The target was a KOW domain-containing protein from Bacillaceae.

Target sequence: MEEQDKEKEIEIEKPPVEIGETVTITKGEYKGEDAKVIAVYTNSIAVELNKMQKDGTLARTVFSHKEYKLKKN

Starting minibinder sequence: SEEERRFYRRMLEAFQRMLERAYELRDRGEGSEEELDALEELIRELSMAIDAAEQGIPVPRYVRRFRRAFREIARRVPSVARRVLRAL

Modelled complex:
């Protein structure tokens, strides 16, 4: 049982990831792919995928907090 | 198309009203564990469509995703579906 989790209860909900971090997608058509976080919302994140669009930019997608995990080094 | 964009804009406005209603219901804390879990699922799905729109990401897949989740919840937990629809 971890005491640290109790001590963080008084803060605003701990964000599961931060902008700039890399996550691995765990569900759906992008399962297993790594993505870079570009925005964090209360119930989701927006990411850039390593997939080039026709206009030369990287594809962007939204995932719920249950659909990815932080990539460990 | 312009017609499609207007349709999804109106849909997102409805999603915002439903999201506000779902938060109100969740915050009351009334109901079974199943009902509260369904509310959390709807909150997540509504939020994803709204968040995608904020990022300029095409919303139709998230609208369809919400519709599937809502249909399943309406079958399993009809009281939650009715109360959220009251926002409309």
């Amino acid at each position: 049982m971890e005491e640290q989790d109790k001590e963080k209860e008084i803060e605003i909900e701990k964000p599961p990831v931060e902008i700039g971090e890399t996550v691995t997608i765990t569900k759906g058509e992008y399962k297993g792919e790594d993505a870079k976080v570009i925005a964090v919302y209360t119930n989701s994140i927006a990411v850039e995928l390593n997939k080039m669009q026709k206009d030369g930019t990287l594809a962007r997608t939204v995932f719920s907090h249950k659909e990815y995990k932080l990539k460990k080094n | 198309s312009e017609e499609e964009r207007r349709f999804y804009r109106r849909m997102l406005e409805a999603f915002q009203r439903m999201l506000e209603r779902a938060y109100e219901l969740r915050d009351r804390g009334e109901g079974s564990e199943e009902e509260l879990d369904a509310l959390e699922e709807l909150i997540r799905e509504l939020s994803m469509a709204i968040d995608a729109a904020e990022q300029g990401i095409p919303v139709p897949r998230y609208v369809r995703r919400f519709r599937r989740a809502f249909r399943e919840i309406a079958r399993r937990v009809p009281s939650v579906a009715r109360r959220v629809l009251r926002a409309l």

All structures and effects on binding described here came from computation, not experiment.

The first mutant, Gln55→His/Val77→His, scored below the starting design. Gln55, on the binder's second helix, had lain against the target's Ala39, Tyr41 and Ala46 and hydrogen-bonded to Tyr41, whereas the binder's Val77, in a loop, had made no lasting contact. The mutant could not be placed on the target with confidence. A rigid imidazole ring may have fitted less well than glutamine, although the two swaps were not separated.

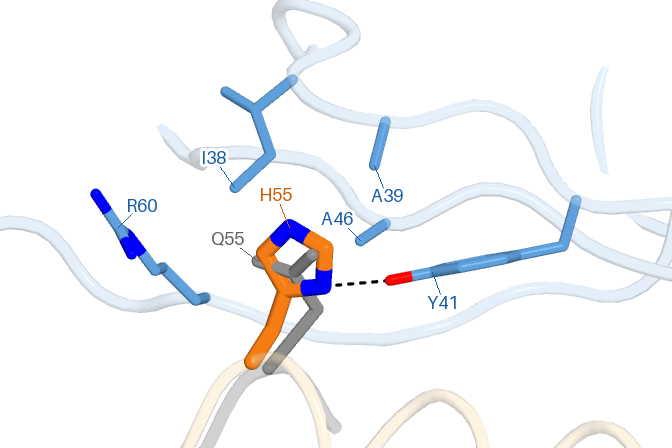
Gln55→His, with the old side chain in gray, the new one in orange and target residues, including Ala39, Tyr41 and Ala46, in blue. Each close-up shows one of several predicted models, with close polar atoms joined by dashes; the text follows the consensus of the predictions, so the two can differ.

Ser47→Arg/Ala52→Glu scored far below the starting design. Both swaps replaced small side chains on the second helix: Ser47 had touched and hydrogen-bonded to the target's Asn43, and Ala52 had rested on the target's Val62. No reliable binding mode emerged, perhaps because long, charged residues found little room where the helix approached so closely.

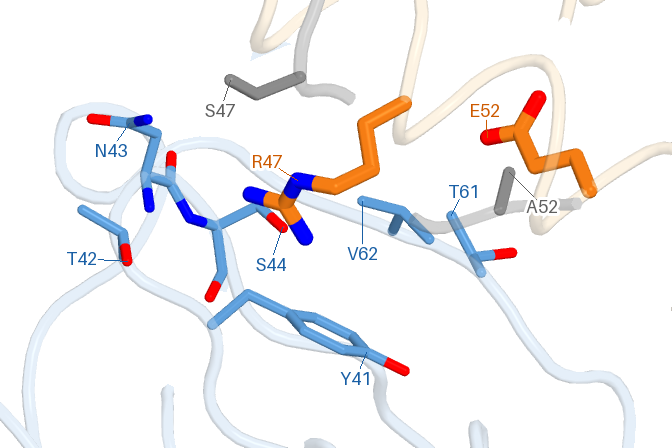
Ser47→Arg/Ala52→Glu, overlaid on the earlier design's pose, near target Asn43 and Val62.

With the single swap Asp51→Leu, the binder fell far below the starting design. Asp51, also on the second helix, had leaned on the target's Tyr41 and hydrogen-bonded to its Ser44. Leucine has a similar branched shape but cannot form that bond, so the polar interaction probably mattered. The mutant's own placement was uncertain.

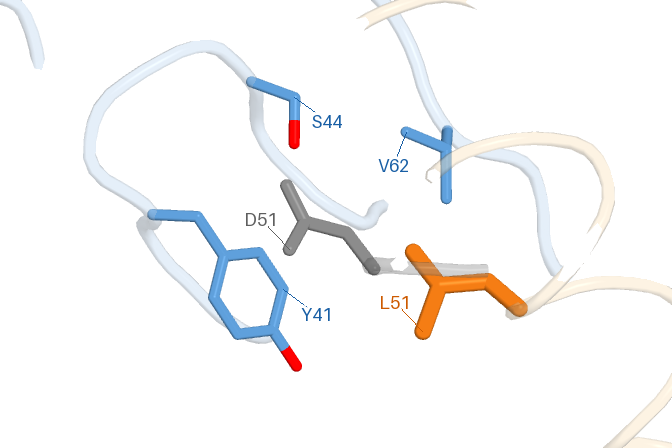
Asp51→Leu, superposed on the earlier design's pose, with target Tyr41, Ser44 and Val62.

The mutant Ser47→Asn/Glu54→Gln scored far below the starting design and gave no dependable model of the complex. The swaps altered the binder's hydrogen-bonding partner for target Asn43 and a second-helix glutamate that had lain against target Tyr41. Keeping both positions polar was evidently not enough, but either the added bulk or the lost charge could have been responsible.

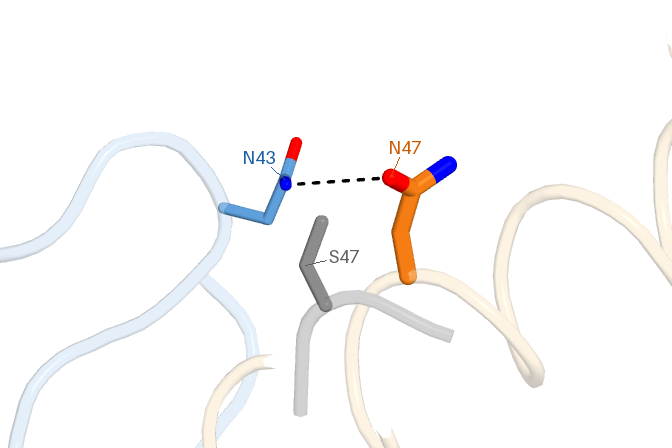
Ser47→Asn beside target Asn43.

Tyr23→Arg/Gln55→Tyr came out far below the starting design. Tyr23 had reached from the binder's first helix to hydrogen-bond with target Asn43, while Gln55 had occupied the patch beside target Tyr41. Arginine offers a different hydrogen-bond geometry, and a tyrosine ring may have crowded that patch, though there was no trustworthy pose in which to check either idea.

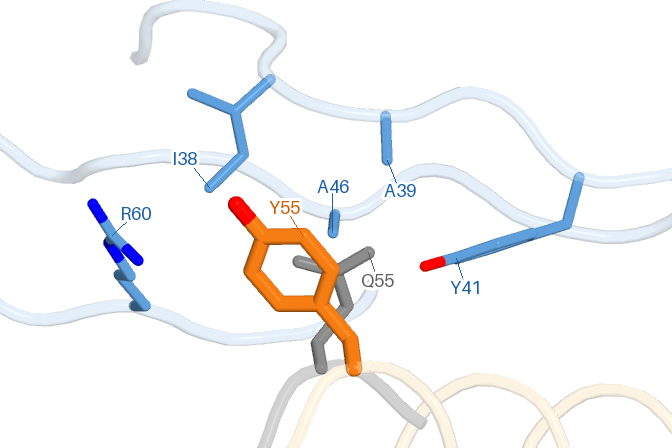
Gln55→Tyr among target Ala39, Tyr41 and Ala46.

Combining Ala52→Leu/Ile57→Lys put the binder far below the starting design, with its position on the target unresolved. Ile57, in the loop after the second helix, had nestled against the target's Arg60 and Thr61, next to where Ala52 met target Val62. Lysine would bring a positive charge toward that arginine, and leucine might overfill the space that alanine had occupied.

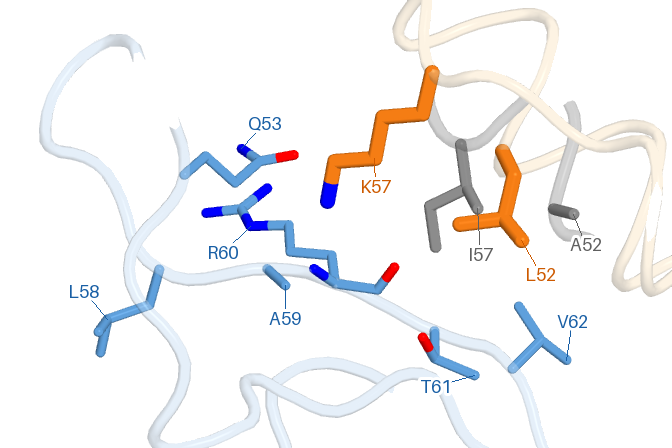
Ala52→Leu/Ile57→Lys, overlaid on the earlier design's pose, near target Arg60, Thr61 and Val62.

Ile57→Asp, made alone, scored far below the starting design. An aspartate could in principle pair with the target's Arg60, but no convincing complex was predicted. The binder's loop therefore seemed to rely on isoleucine's nonpolar contact with target Arg60 and Thr61, for which an opposite charge was no substitute.

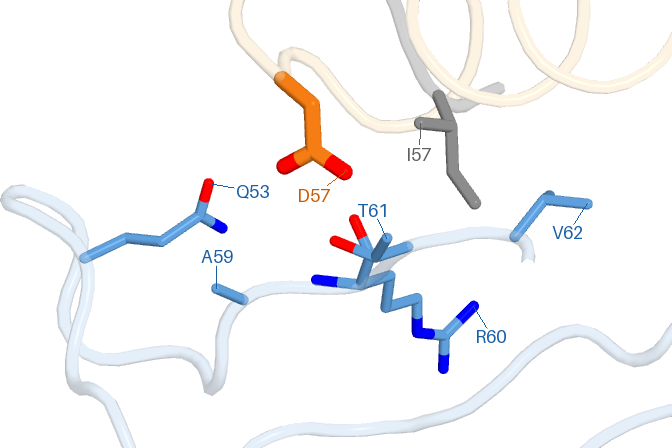
Ile57→Asp, superposed on the earlier design's pose, beside target Arg60 and Thr61.

The next mutant, Ala52→Arg/Ile57→Leu, landed far below the starting design and lacked a well-defined pose. Leucine kept the loop position hydrophobic while changing its branching, and arginine introduced a large charged group where alanine had touched target Val62. Crowding at binder position 52 would fit all three replacements tried there, but each had come with another swap.

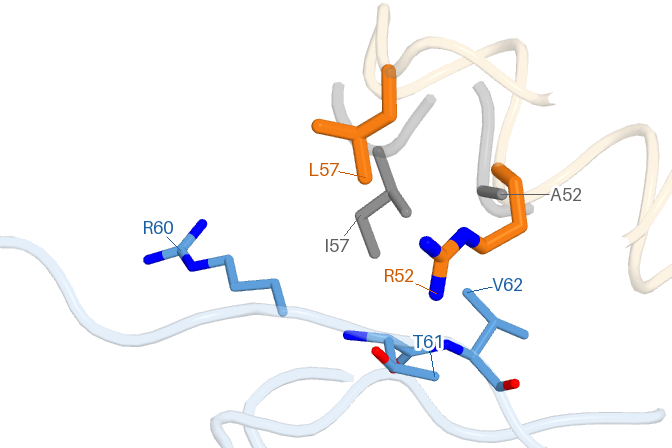
Ala52→Arg/Ile57→Leu, overlaid on the earlier design's pose, with target Arg60, Thr61 and Val62.

Arg44→Asp/Gln55→Glu scored above the starting design and became the best design so far. Arg44, on the binder's second helix, had pressed against the target's Lys66, bringing two positive charges together. Asp44 instead formed a salt bridge with that lysine and touched target Ser64. Glu55, almost identical in shape to glutamine, kept the hydrogen bond to target Tyr41 and the contact with Ala46, though it packed less extensively in this model. Relief of charge repulsion was a plausible explanation, but neither swap was tested alone. Both were carried forward.

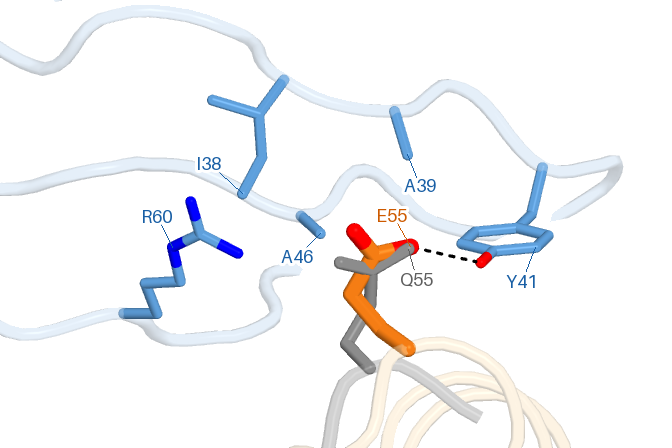
Gln55→Glu with target Ala39, Tyr41 and Ala46.

On this background, Glu40→Asp scored far below the best design so far. Glu40, on the second helix, had only grazed the target's Lys66, and the mutant could not be positioned reliably. The contacts did not explain so large a drop, although aspartate is shorter than glutamate and generally less favorable in a helix.

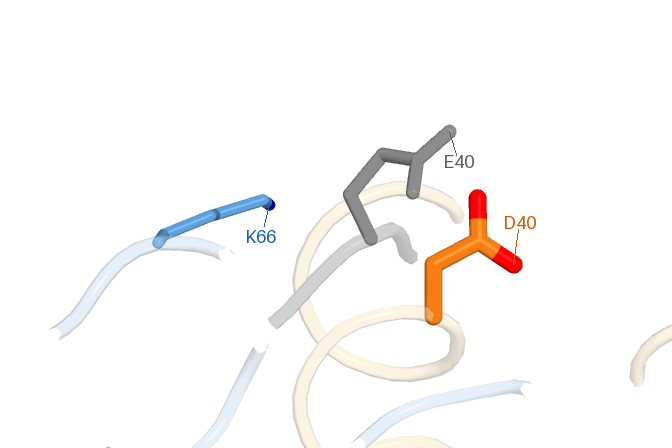
Glu40→Asp near target Lys66.

The swap Ile57→Ala left the binder far below the best design so far, without a credible bound arrangement. Alanine is nonpolar but probably too short to reach the target's Arg60 and Thr61 as isoleucine had. Together with the Ile57→Asp mutant, this suggested that the loop position needed hydrophobic bulk.

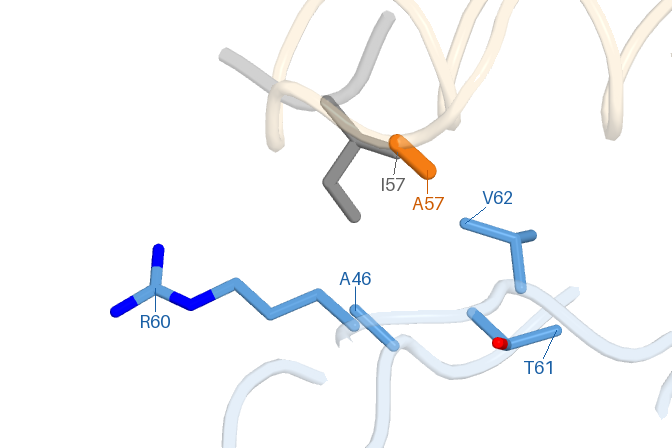
Ile57→Ala beside target Arg60, Thr61 and Val62.

Glu54→Ile/Tyr62→Arg scored far below the best design so far. The binder's Tyr62, on the third helix, had covered the target's Val62 and hydrogen-bonded to its backbone, while Glu54 had flanked target Tyr41. Arginine may have been a poor replacement for an aromatic ring over valine, but the pose was uncertain and the isoleucine could also have contributed.

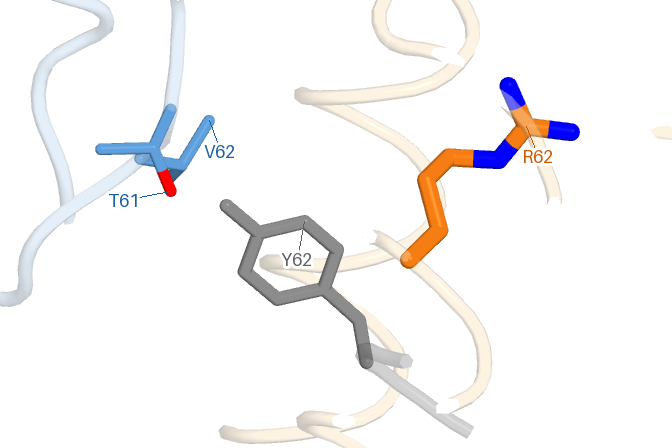
Binder Tyr62→Arg opposite target Thr61 and Val62.

With Asp44→Val/Ile73→Val, the binder scored above the best design so far, and both swaps were retained. Val44 gave up the salt bridge to target Lys66 and the contact with Ser64, settling against target Asn43 instead. Binder position 73, on the third helix, had no persistent contact with the target before or after, so any effect there was presumably indirect. The salt bridge thus appeared dispensable, although the gain could not be assigned to either valine.

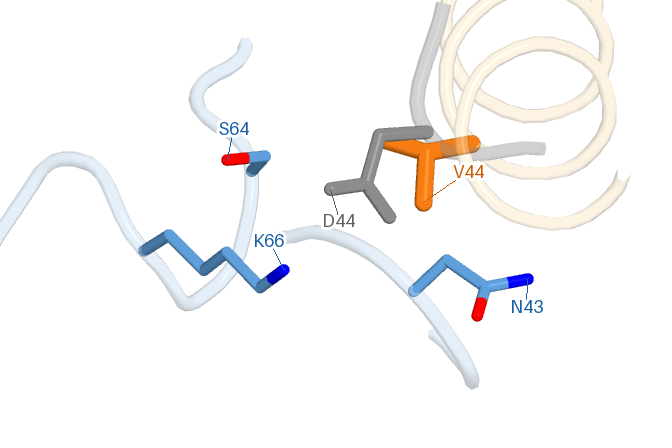
Asp44→Val with target Asn43, Ser64 and Lys66.

Val44→Met then scored below the best design so far. Methionine lay against the target's Ser64, whereas valine had touched Asn43. As both side chains are nonpolar, the difference may have reflected shape or the cost of ordering a longer, more flexible chain. Valine was kept.

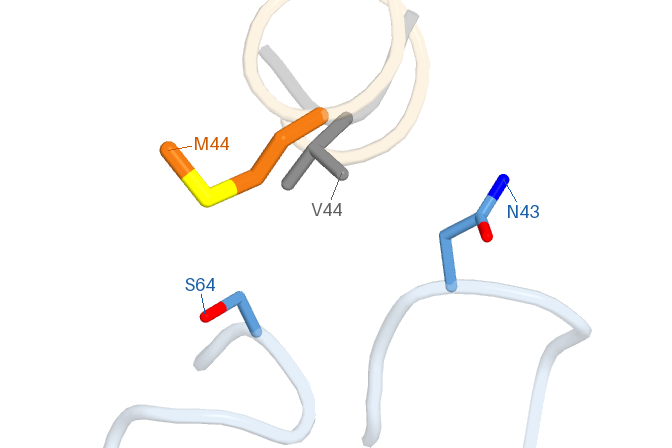
Val44→Met near target Asn43 and Ser64.

Introducing Ser47→Lys/Glu55→Phe took the binder far below the best design so far. Ser47 had touched and hydrogen-bonded to target Asn43, while Glu55 had lain against the target's Tyr41 and Ala46 and hydrogen-bonded to that tyrosine. Lysine may have been too long for the serine's place, and phenylalanine cannot make the glutamate's hydrogen bond. The result echoed the earlier mutants with larger residues at binder position 47 or rings at 55, but the modelled complex was unreliable and the effects of the two swaps could not be told apart.

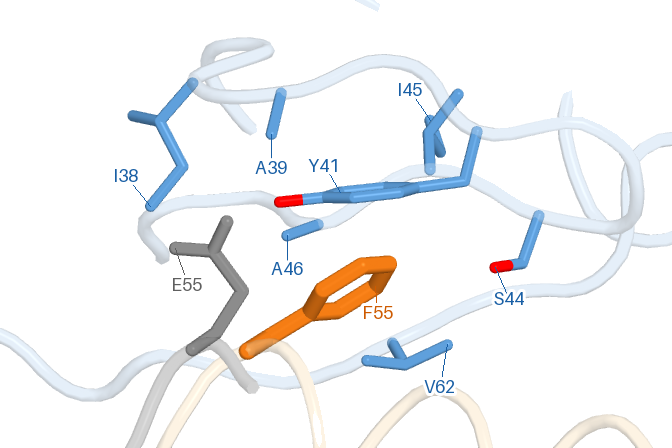
Glu55→Phe among target Ala39, Tyr41 and Ala46.

The mutant Tyr62→Phe scored far above the best design so far and took its place. Before the swap, the binder's tyrosine had hydrogen-bonded to target Thr61 and to the backbone of target Val62. Phenylalanine lost both bonds but stayed against that valine, and elsewhere the binder's Val44 lost its contact with target Asn43. Lost contacts alone did not account for the gain. Possibly the hydroxyl's bonds had not repaid the cost of removing it from water, and the plain ring suited this nonpolar spot better.

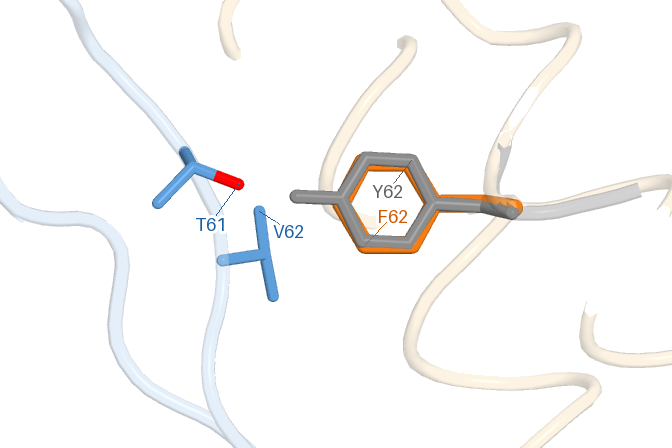
Binder Tyr62→Phe opposite target Thr61 and Val62.

Ile43→Gln/Asp51→Pro scored far below the best design so far. Ile43, on the second helix, had just brushed target Asn43, and glutamine made no stable contact. Pro51 sat against the target's Tyr41 and Val62 but lacked the hydrogen bond to its Ser44. The binder's Val44 regained contact with target Asn43, but its Tyr23 lost the hydrogen bond to that residue, its Ser47 no longer packed there, and its Glu54 came away from target Tyr41. Proline may have distorted the helix, and, like leucine earlier, it removed the aspartate's polar anchor. A contribution from the glutamine could not be excluded.

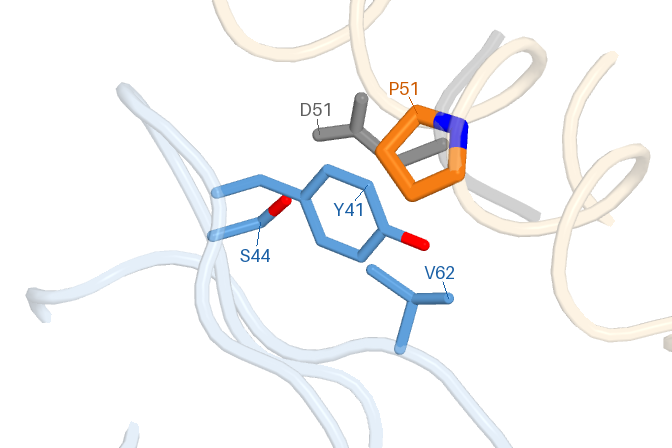
Asp51→Pro with target Tyr41, Ser44 and Val62.

The best design overall was the Tyr62→Phe mutant, which scored far above the starting design and had a confidently predicted interface. It differed from the start by Arg44→Val/Gln55→Glu/Tyr62→Phe/Ile73→Val.

Final sequence: SEEERRFYRRMLEAFQRMLERAYELRDRGEGSEEELDALEELIVELSMAIDAAEEGIPVPRFVRRFRRAFREVARRVPSVARRVLRAL

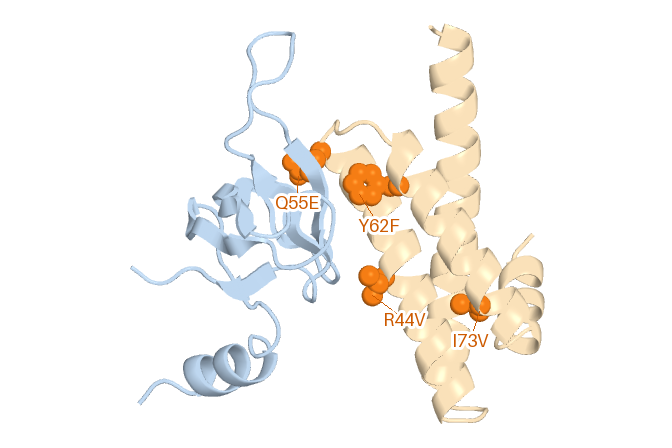
The final complex, with the target in pale blue, the binder in pale orange and the side chains that differ from the start as orange spheres.

Overall, the predictions favored a binder that laid its second helix across the target's strands, with Met48 against target Val62, Phe63 and Ser64. Around this nonpolar center, they preferred an aromatic ring without a hydroxyl at binder position 62, a bulky hydrophobic isoleucine at 57 against target Arg60 and Thr61, and an aspartate at 51 to hydrogen-bond with target Ser44. Each of these three preferences was supported by a single swap, as were glutamate over aspartate at 40 and valine over methionine at 44. The modelled interface was completed by the binder's Tyr23 and Ser47, which hydrogen-bonded to target Asn43, Glu54 and Glu55 around target Tyr41, and Arg61 and Arg65, which formed salt bridges with target Glu29 and Glu67, respectively. Those arginines and Met48 were never varied. On the weaker evidence of paired swaps, the predictions disfavored larger side chains at binder positions 47 and 52, aromatic rings at 55, proline within the second helix and a positive charge facing the target's Lys66.